Substitutions in a nanobody designed against the acetylase RimI

The target is ribosomal protein S18 acetylase RimI from Bacillales.

Target sequence: MKFLTTNVWDETLWLNIKDIYYEAFPDHGAKPEKIIRNMFEKGLCTFHIGIEENKPVAMALTGSTKESQYLIIDYLAVKKANQRQGIGNELSLYIKNWAVNQQSFQSILLEVEAEKASENLNRIHFWESCGFILLNDYIHHYIWVPEPYLAMVLPLHQTSPPSSGKEAFNHITNFHRQSFKIVNSNN

Starting nanobody, numbered sequentially rather than by an antibody scheme: EVQLVESGGGLVQPGGSLRLSCAASGFTFSSYWMSWVRQAPGKGLEWIGRISSGGSTKYNPSLESLVTISRDNSKNTLYLQMNSLRAEDTATYYCARPNTEDYHKHEDEAYWGQGTTVTVSS

Structure prediction before any mutation:
Amino acid sequence: MKFLTTNVWDETLWLNIKDIYYEAFPDHGAKPEKIIRNMFEKGLCTFHIGIEENKPVAMALTGSTKESQYLIIDYLAVKKANQRQGIGNELSLYIKNWAVNQQSFQSILLEVEAEKASENLNRIHFWESCGFILLNDYIHHYIWVPEPYLAMVLPLHQTSPPSSGKEAFNHITNFHRQSFKIVNSNN
Amino acid sequence: EVQLVESGGGLVQPGGSLRLSCAASGFTFSSYWMSWVRQAPGKGLEWIGRISSGGSTKYNPSLESLVTISRDNSKNTLYLQMNSLRAEDTATYYCARPNTEDYHKHEDEAYWGQGTTVTVSS
């Protein structure tokens, strides 16, 4: 599998990956295209694309605010027809290696739904298989959504990663706040 | 100038029902998604659910069987129907208009009502 990373909005690329995104994150709680486009214009985020046979089969959106030492994995999705082939783990490893090569990140953060449903537990297990550590000391409740969230962290160096979920969510929520600030949305 | 005024709170016995109303003014109500949020004494805010401009709803799964959100755009009014009330449903109930469309991880400001208090007690 080949990988593509870009921090520049590319309309052709988006047309090729948007079905993967909407298949994985239908209807509720996913950032709409207008917000993602604006995040790229503000320099807040990066796409990482997994490619097989010259076609996208997986996508991830990562982001960071300009002063942060933390990379947020906002979304990671594998095309449904290509699932259960280890593609998600390959893309996660690629993102980790990319993040290390940027030399500015000390840890990768993400969030998962906290409710003890089988799908949520499987997602936690997946991220643990990628080396992420669950921070189960703090459950975050967003005002505008029903589901509670837990943070997970992947340390990239022998620095002090967030040791508590509350600390991790300070960075995650700041990233979301910056993502939604509309500065110029002529598109 | 945006104003949201909740009403319909009060004392109710366990197992009872209440319908809360939120009168909206100062904006084009029919164009906005609206939410209900509650806060039990000494607790944090708990999202109840939201209703889109077109009437589509989503609920907190822990409350889904107890609540129904509706709107009447001709009356600029948002409703919360609550059934089978329990002591743990004692809270101040707020209607809110978030600053953006249906985005659920946004923590920026919203317009809030003053709240209406529901007490569930025998």

All structures and effects described here are computed predictions, and none has been measured.

The first variant, K to Y at position 105 in CDR3, is predicted to impair binding. The lysine forms a salt bridge with target E111 and lies against target Y142, Y149 and H176. Tyrosine removes the charge and adds a bulky ring, but the variant cannot be placed reliably on the target, so the cause is uncertain. The starting design remains the baseline.

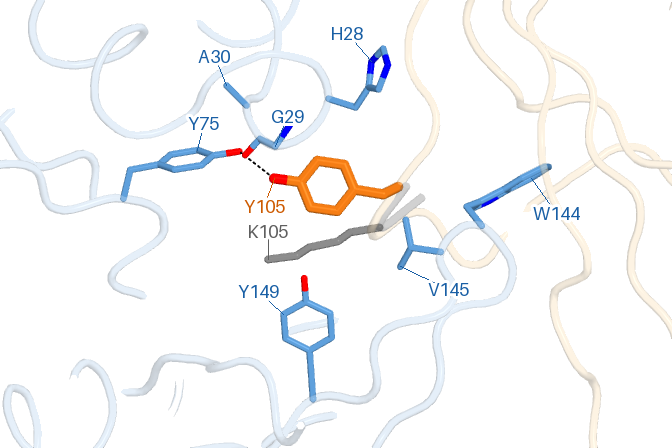
K to Y at position 105 near target H28, Y75, W144 and Y149, with the old side chain gray, the new one orange and target residues blue. Throughout, dashed lines are the polar contacts of just the one model drawn; the text follows the consensus of the predictions, so the two can differ.

Changing E to D at position 107 in CDR3 is predicted to boost binding greatly. Glutamate hydrogen-bonds to target H140 and touches target Y142, whereas the shorter aspartate rests against target F180 and bonds through its own backbone to target W144. The nanobody shifts: its Y103 and H104 gain hydrogen bonds to the backbones of target W144 and K31 respectively, while its K105 loses the salt bridge. The benefit probably comes from this reseating of the loop, and the variant becomes the baseline.

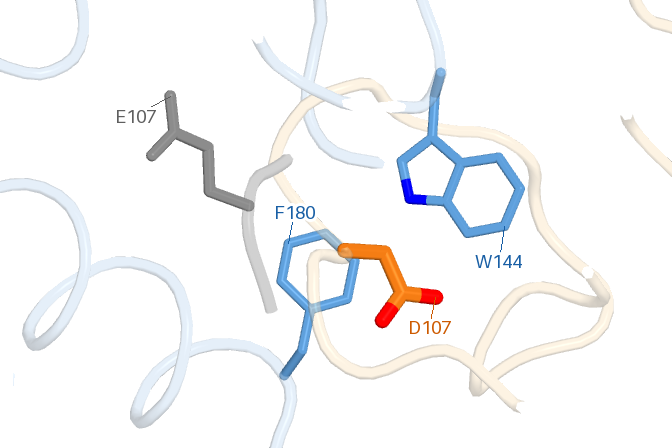
E to D at position 107 beside target W144 and F180, with the old binder laid onto the new pose.

R to P at position 50 in CDR2 is predicted to diminish binding and is not kept. Arginine only grazes target H28, and proline makes no lasting contact. Elsewhere, binder E109 leaves target R177. With so little direct contact at stake, the cost may come from proline distorting the nanobody's strand.

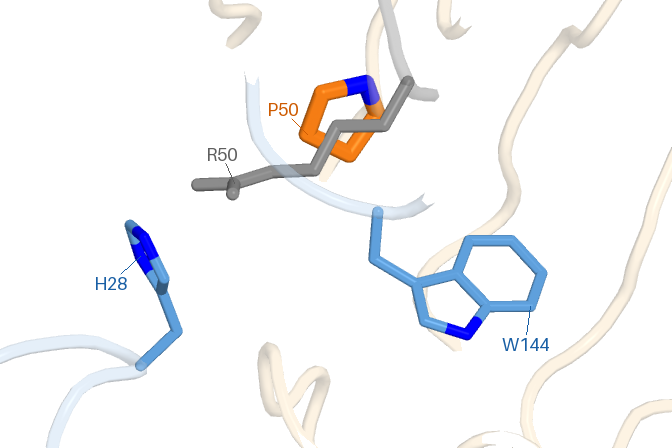
R to P at position 50, with target H28 and W144.

Combining R to Q at position 50 with H to V at position 106 in CDR3 is predicted to impair binding severely. Glutamine trades a faint contact with target H28 for one with target W144. The histidine hydrogen-bonds to target K31, E111 and H176, which valine's side chain cannot do. In a shifted pose, valine instead lies against target H176, R177 and F180 and bonds through its backbone to target W144. The lost polar network is a likely cause, though the two substitutions are not separated. Both are dropped.

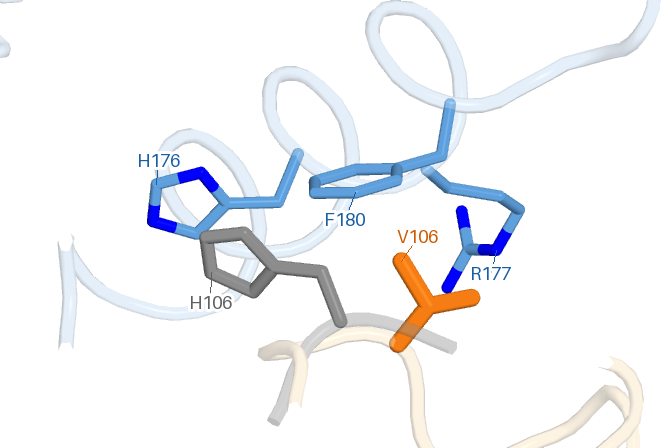
H to V at position 106 near target H176, R177 and F180, with the old binder laid onto the new pose.

Together, P to F at position 98 and Y to F at position 103, both in CDR3, are predicted to improve binding. Position 98 still meets target W144, now with an aromatic ring. Position 103 gives up its hydrogen bond to the backbone of target W144 but extends its packing to target H28 and V145. Binder R50 gains a bond to that backbone as binder W47 loses one, and binder T100 and D108 reach target I35 and R177 respectively. This variant alone cannot divide the credit, and both substitutions enter the baseline.

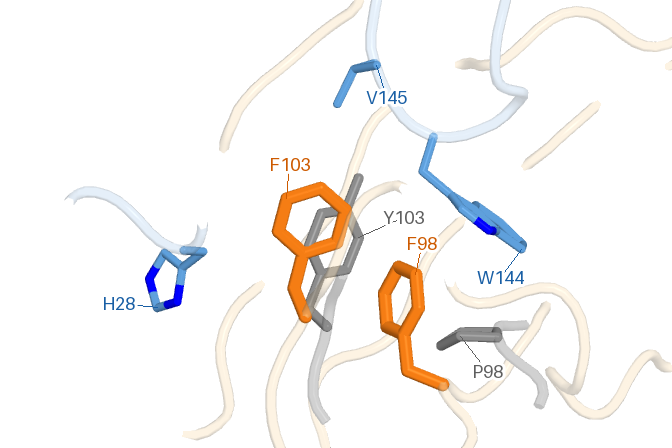
P to F at position 98 and Y to F at position 103, with target H28, W144 and V145.

The single reversal, F to Y at position 103, is predicted to diminish binding sharply. Tyrosine regains its hydrogen bond to the backbone of target W144 and loses contact with target V145, while binder W47 replaces binder R50 as a partner for that backbone. This isolates the value of F103 when F98 is present. The site appears to suit a plain nonpolar ring, perhaps because the hydroxyl competes with R50 or is costly to remove from water. F103 stays.

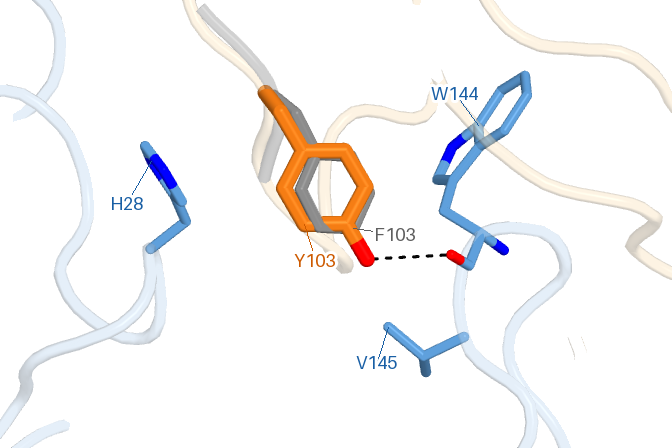
F to Y at position 103, with target H28, W144 and V145.

N to S at position 99 in CDR3 is predicted to boost binding and is carried forward. Asparagine hydrogen-bonds to the backbone of target F180, while serine only brushes that residue. The contacts do not explain the gain, although a smaller side chain might let the loop settle more easily.

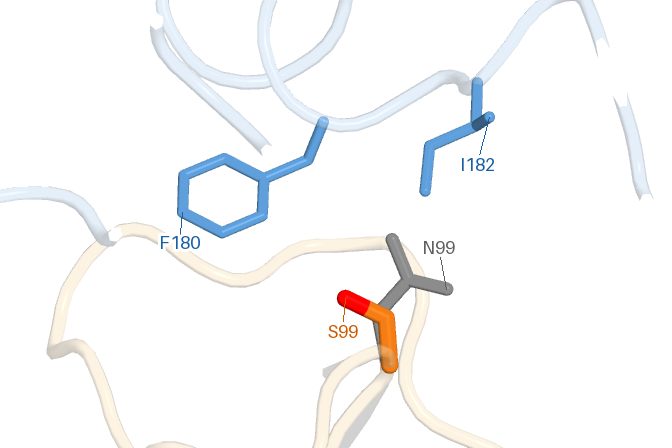
N to S at position 99, with target F180 and I182.

A variant with D to I at position 102 and E to V at position 109, both in CDR3, is predicted to impair binding. Position 102 loses its slight touch on target P32, and position 109 keeps target F180 but no longer reaches target K181. Removing two negative charges may weaken attraction to the target's nearby basic residues, though neither substitution can be blamed individually. The baseline stands.

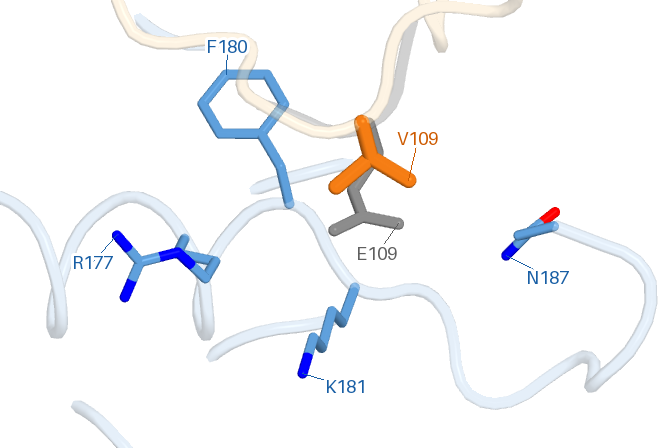
E to V at position 109, with target R177, F180 and K181.

Pairing H to D at position 104 with D to F at position 107 is predicted to diminish binding greatly. The CDR3 histidine hydrogen-bonds to target Y75 and the backbones of target G29 and K31, and fits against target A30, P32 and F180. Aspartate retains only the K31 and F180 contacts. Phenylalanine at 107 keeps that position's partners, but binder H106 loses its bond to target K31. The thinner network at 104 and the added bulk at 107 could both contribute, and neither is kept.

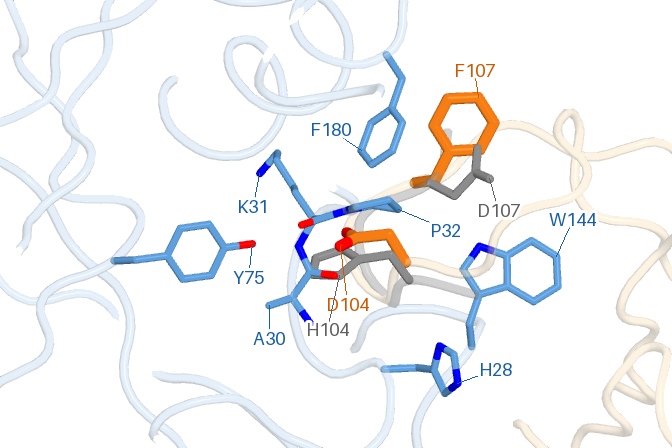
H to D at position 104 and D to F at position 107, with target K31, P32, Y75, W144 and F180.

T to V at position 100 with A to H at position 110, both in CDR3, is predicted to impair binding severely. Valine keeps target I35 and adds target P32, while histidine, like alanine, touches target W144. Other residues give way, however: binder A96, H104 and D108 lose packing against target W144, P32 and R177 respectively. Crowding is plausible but cannot be assigned to either substitution, and the pair is set aside.

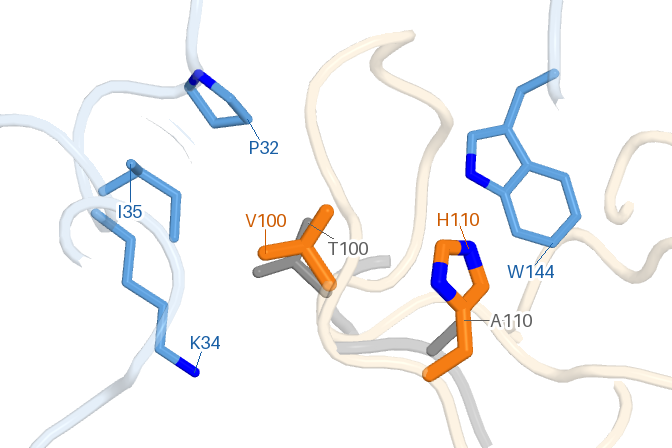
T to V at position 100 and A to H at position 110, with target P32, I35 and W144.

With K to N at position 58 in CDR2, binding is predicted to stay about the same. Lysine makes only glancing contact with target E147, and asparagine has no steady partner, suggesting that these opposite charges contribute little. The baseline keeps K58.

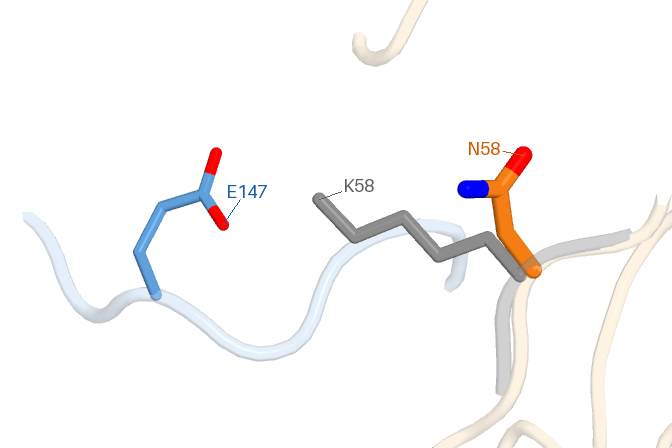
K to N at position 58, with target E147.

H to N at position 106 is predicted to diminish binding. Asparagine keeps the hydrogen bond to target H176 and the contact with target F180, but loses the bonds to target K31 and E111 and the contact with target Y142. Binder K105 recovers its salt bridge to target E111 without making up the difference. A small amide seems to do only part of the work of the histidine ring, so H106 stays.

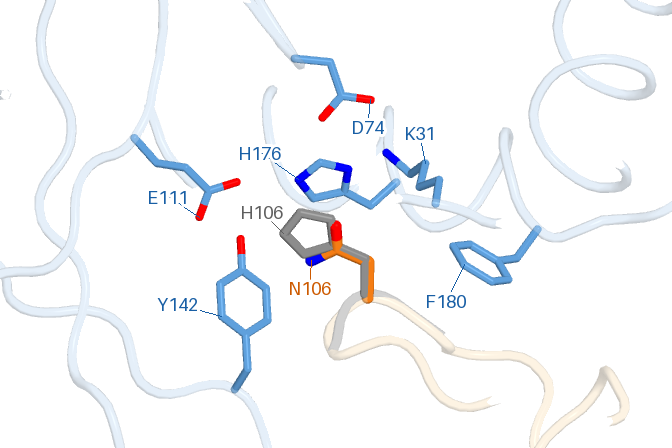
H to N at position 106, with target K31, E111, Y142, H176 and F180.

The combination of T to A at position 100 and E to M at position 109 is predicted to impair binding and is not adopted. Position 100 still touches target I35, and position 109 still touches target F180 and K181, so the contacts offer no explanation. Lost negative charge would fit both this result and the earlier valine at 109, but each came with a second substitution.

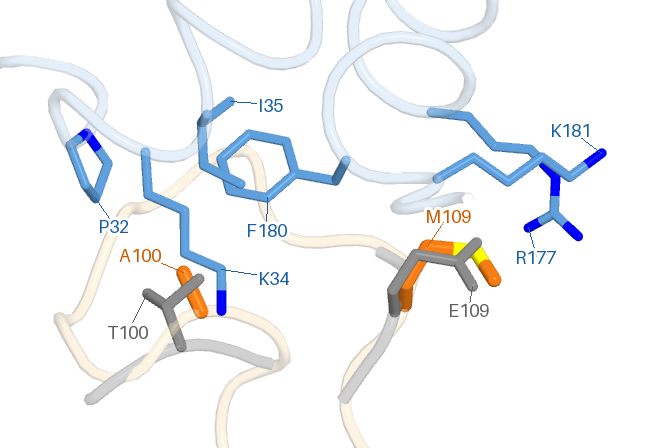
T to A at position 100 and E to M at position 109, with target I35, R177, F180 and K181.

On its own, D to I at position 107 is predicted to diminish binding sharply. Isoleucine preserves the backbone bond to target W144 and the contact with target F180, yet binder T100, H104 and H106 lose their packing against target I35, P32 and F180 respectively. Alongside the glutamate and phenylalanine results, this suggests that the loop sits best with a short, polar side chain here. The baseline retains D107.

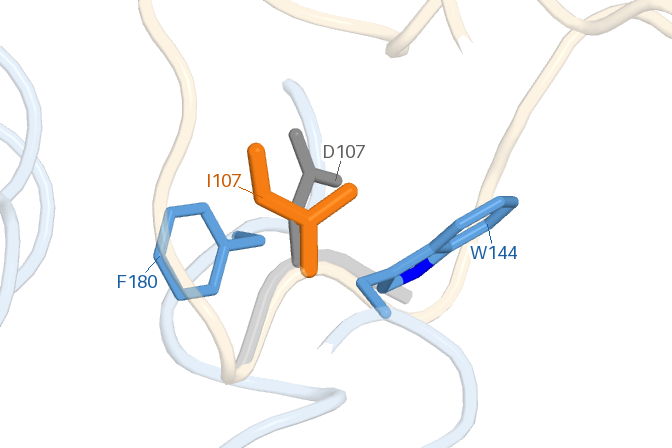
D to I at position 107, with target W144 and F180.

F to S at position 98 together with H to A at position 106 is predicted to impair binding greatly. These substitutions remove one ring that lies against target W144 and another that links target K31, E111 and H176. No dependable arrangement of the complex emerges, so the new contacts and each substitution's share of the loss are unknown. Both are discarded.

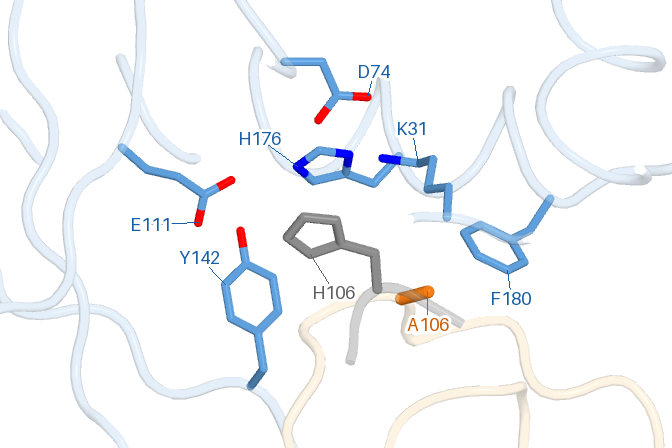
H to A at position 106 near target K31, E111 and H176, with the variant laid onto the earlier design's pose.

H to L at position 106, made alone, is predicted to diminish binding severely. Leucine offers roughly similar bulk but cannot make histidine's side-chain hydrogen bonds to target K31, E111 and H176. Its placement is too uncertain to describe, but the milder loss with asparagine supports the inference that this site needs polar groups. The baseline is unchanged.

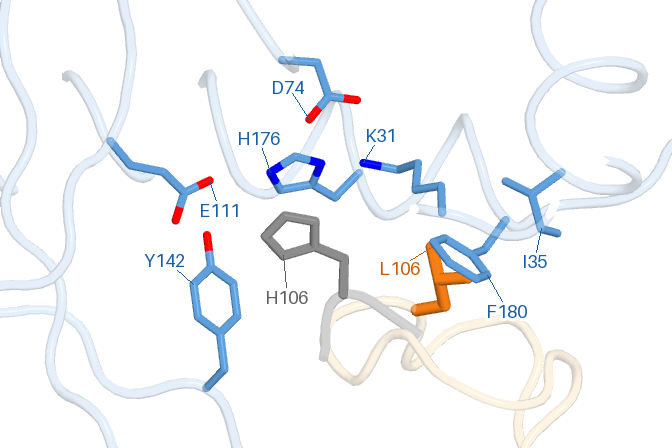
H to L at position 106 near target K31, E111, Y142 and H176, with the variant laid onto the earlier design's pose.

Changing K to P at position 105 is predicted to impair binding greatly. Proline keeps the lysine's contact with target V145 but loses target Y149. Binder R50 and H106 lose their bonds to target W144 and K31 respectively, and new bonds from binder W47 and D102 do not compensate. Since tyrosine also does worse here, the loop may need lysine's flexible reach or its charge. K105 stays.

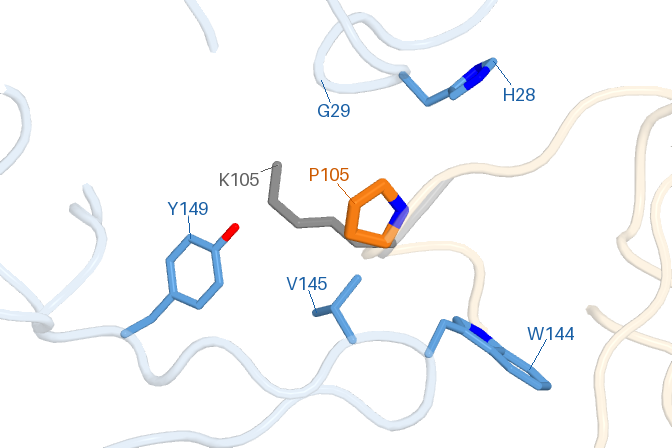
K to P at position 105, with target H28, W144, V145 and Y149.

The best design overall carries P to F at position 98, N to S at position 99, Y to F at position 103 and E to D at position 107. Together these are predicted to improve binding greatly over the start, and the interface is modelled with confidence.

Final sequence: EVQLVESGGGLVQPGGSLRLSCAASGFTFSSYWMSWVRQAPGKGLEWIGRISSGGSTKYNPSLESLVTISRDNSKNTLYLQMNSLRAEDTATYYCARFSTEDFHKHDDEAYWGQGTTVTVSS

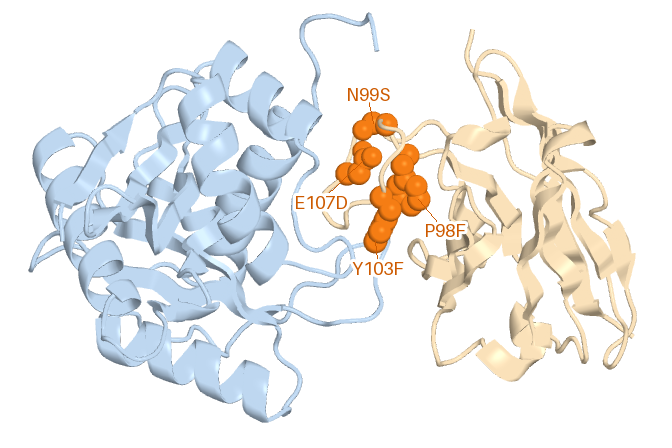
The whole final complex, with the target pale blue, the binder pale orange and the side chains that differ from the start as orange spheres.

The predictions favor a binder that surrounds the target loop from I143 to P146, especially W144, with a largely nonpolar surface. Binder framework residues V37, L45, W47, P61 and W112 supply it, along with A96, F98, F103 and A110 in CDR3. Phenylalanine is clearly preferred to tyrosine at 103, while the separate value of F98 is unestablished.

Beside that surface, the predictions favor histidines at binder positions 104 and 106. The first engages target G29 to P32 and Y75, and the second, whose role is better isolated, links target K31, E111 and H176. They also favor aspartate at binder position 107, serine over asparagine at 99 and lysine at 105, even without its salt bridge. Acidic residues at binder positions 108 and 109 suit target R177 and K181, on less direct evidence, and position 58 appears tolerant.

The changes to avoid, on these predictions, are proline at binder positions 50 or 105, nonpolar replacements for binder H106, and longer or hydrophobic side chains at 107. The paired variants also advise caution about enlarging binder A110 or removing the charge of binder E109.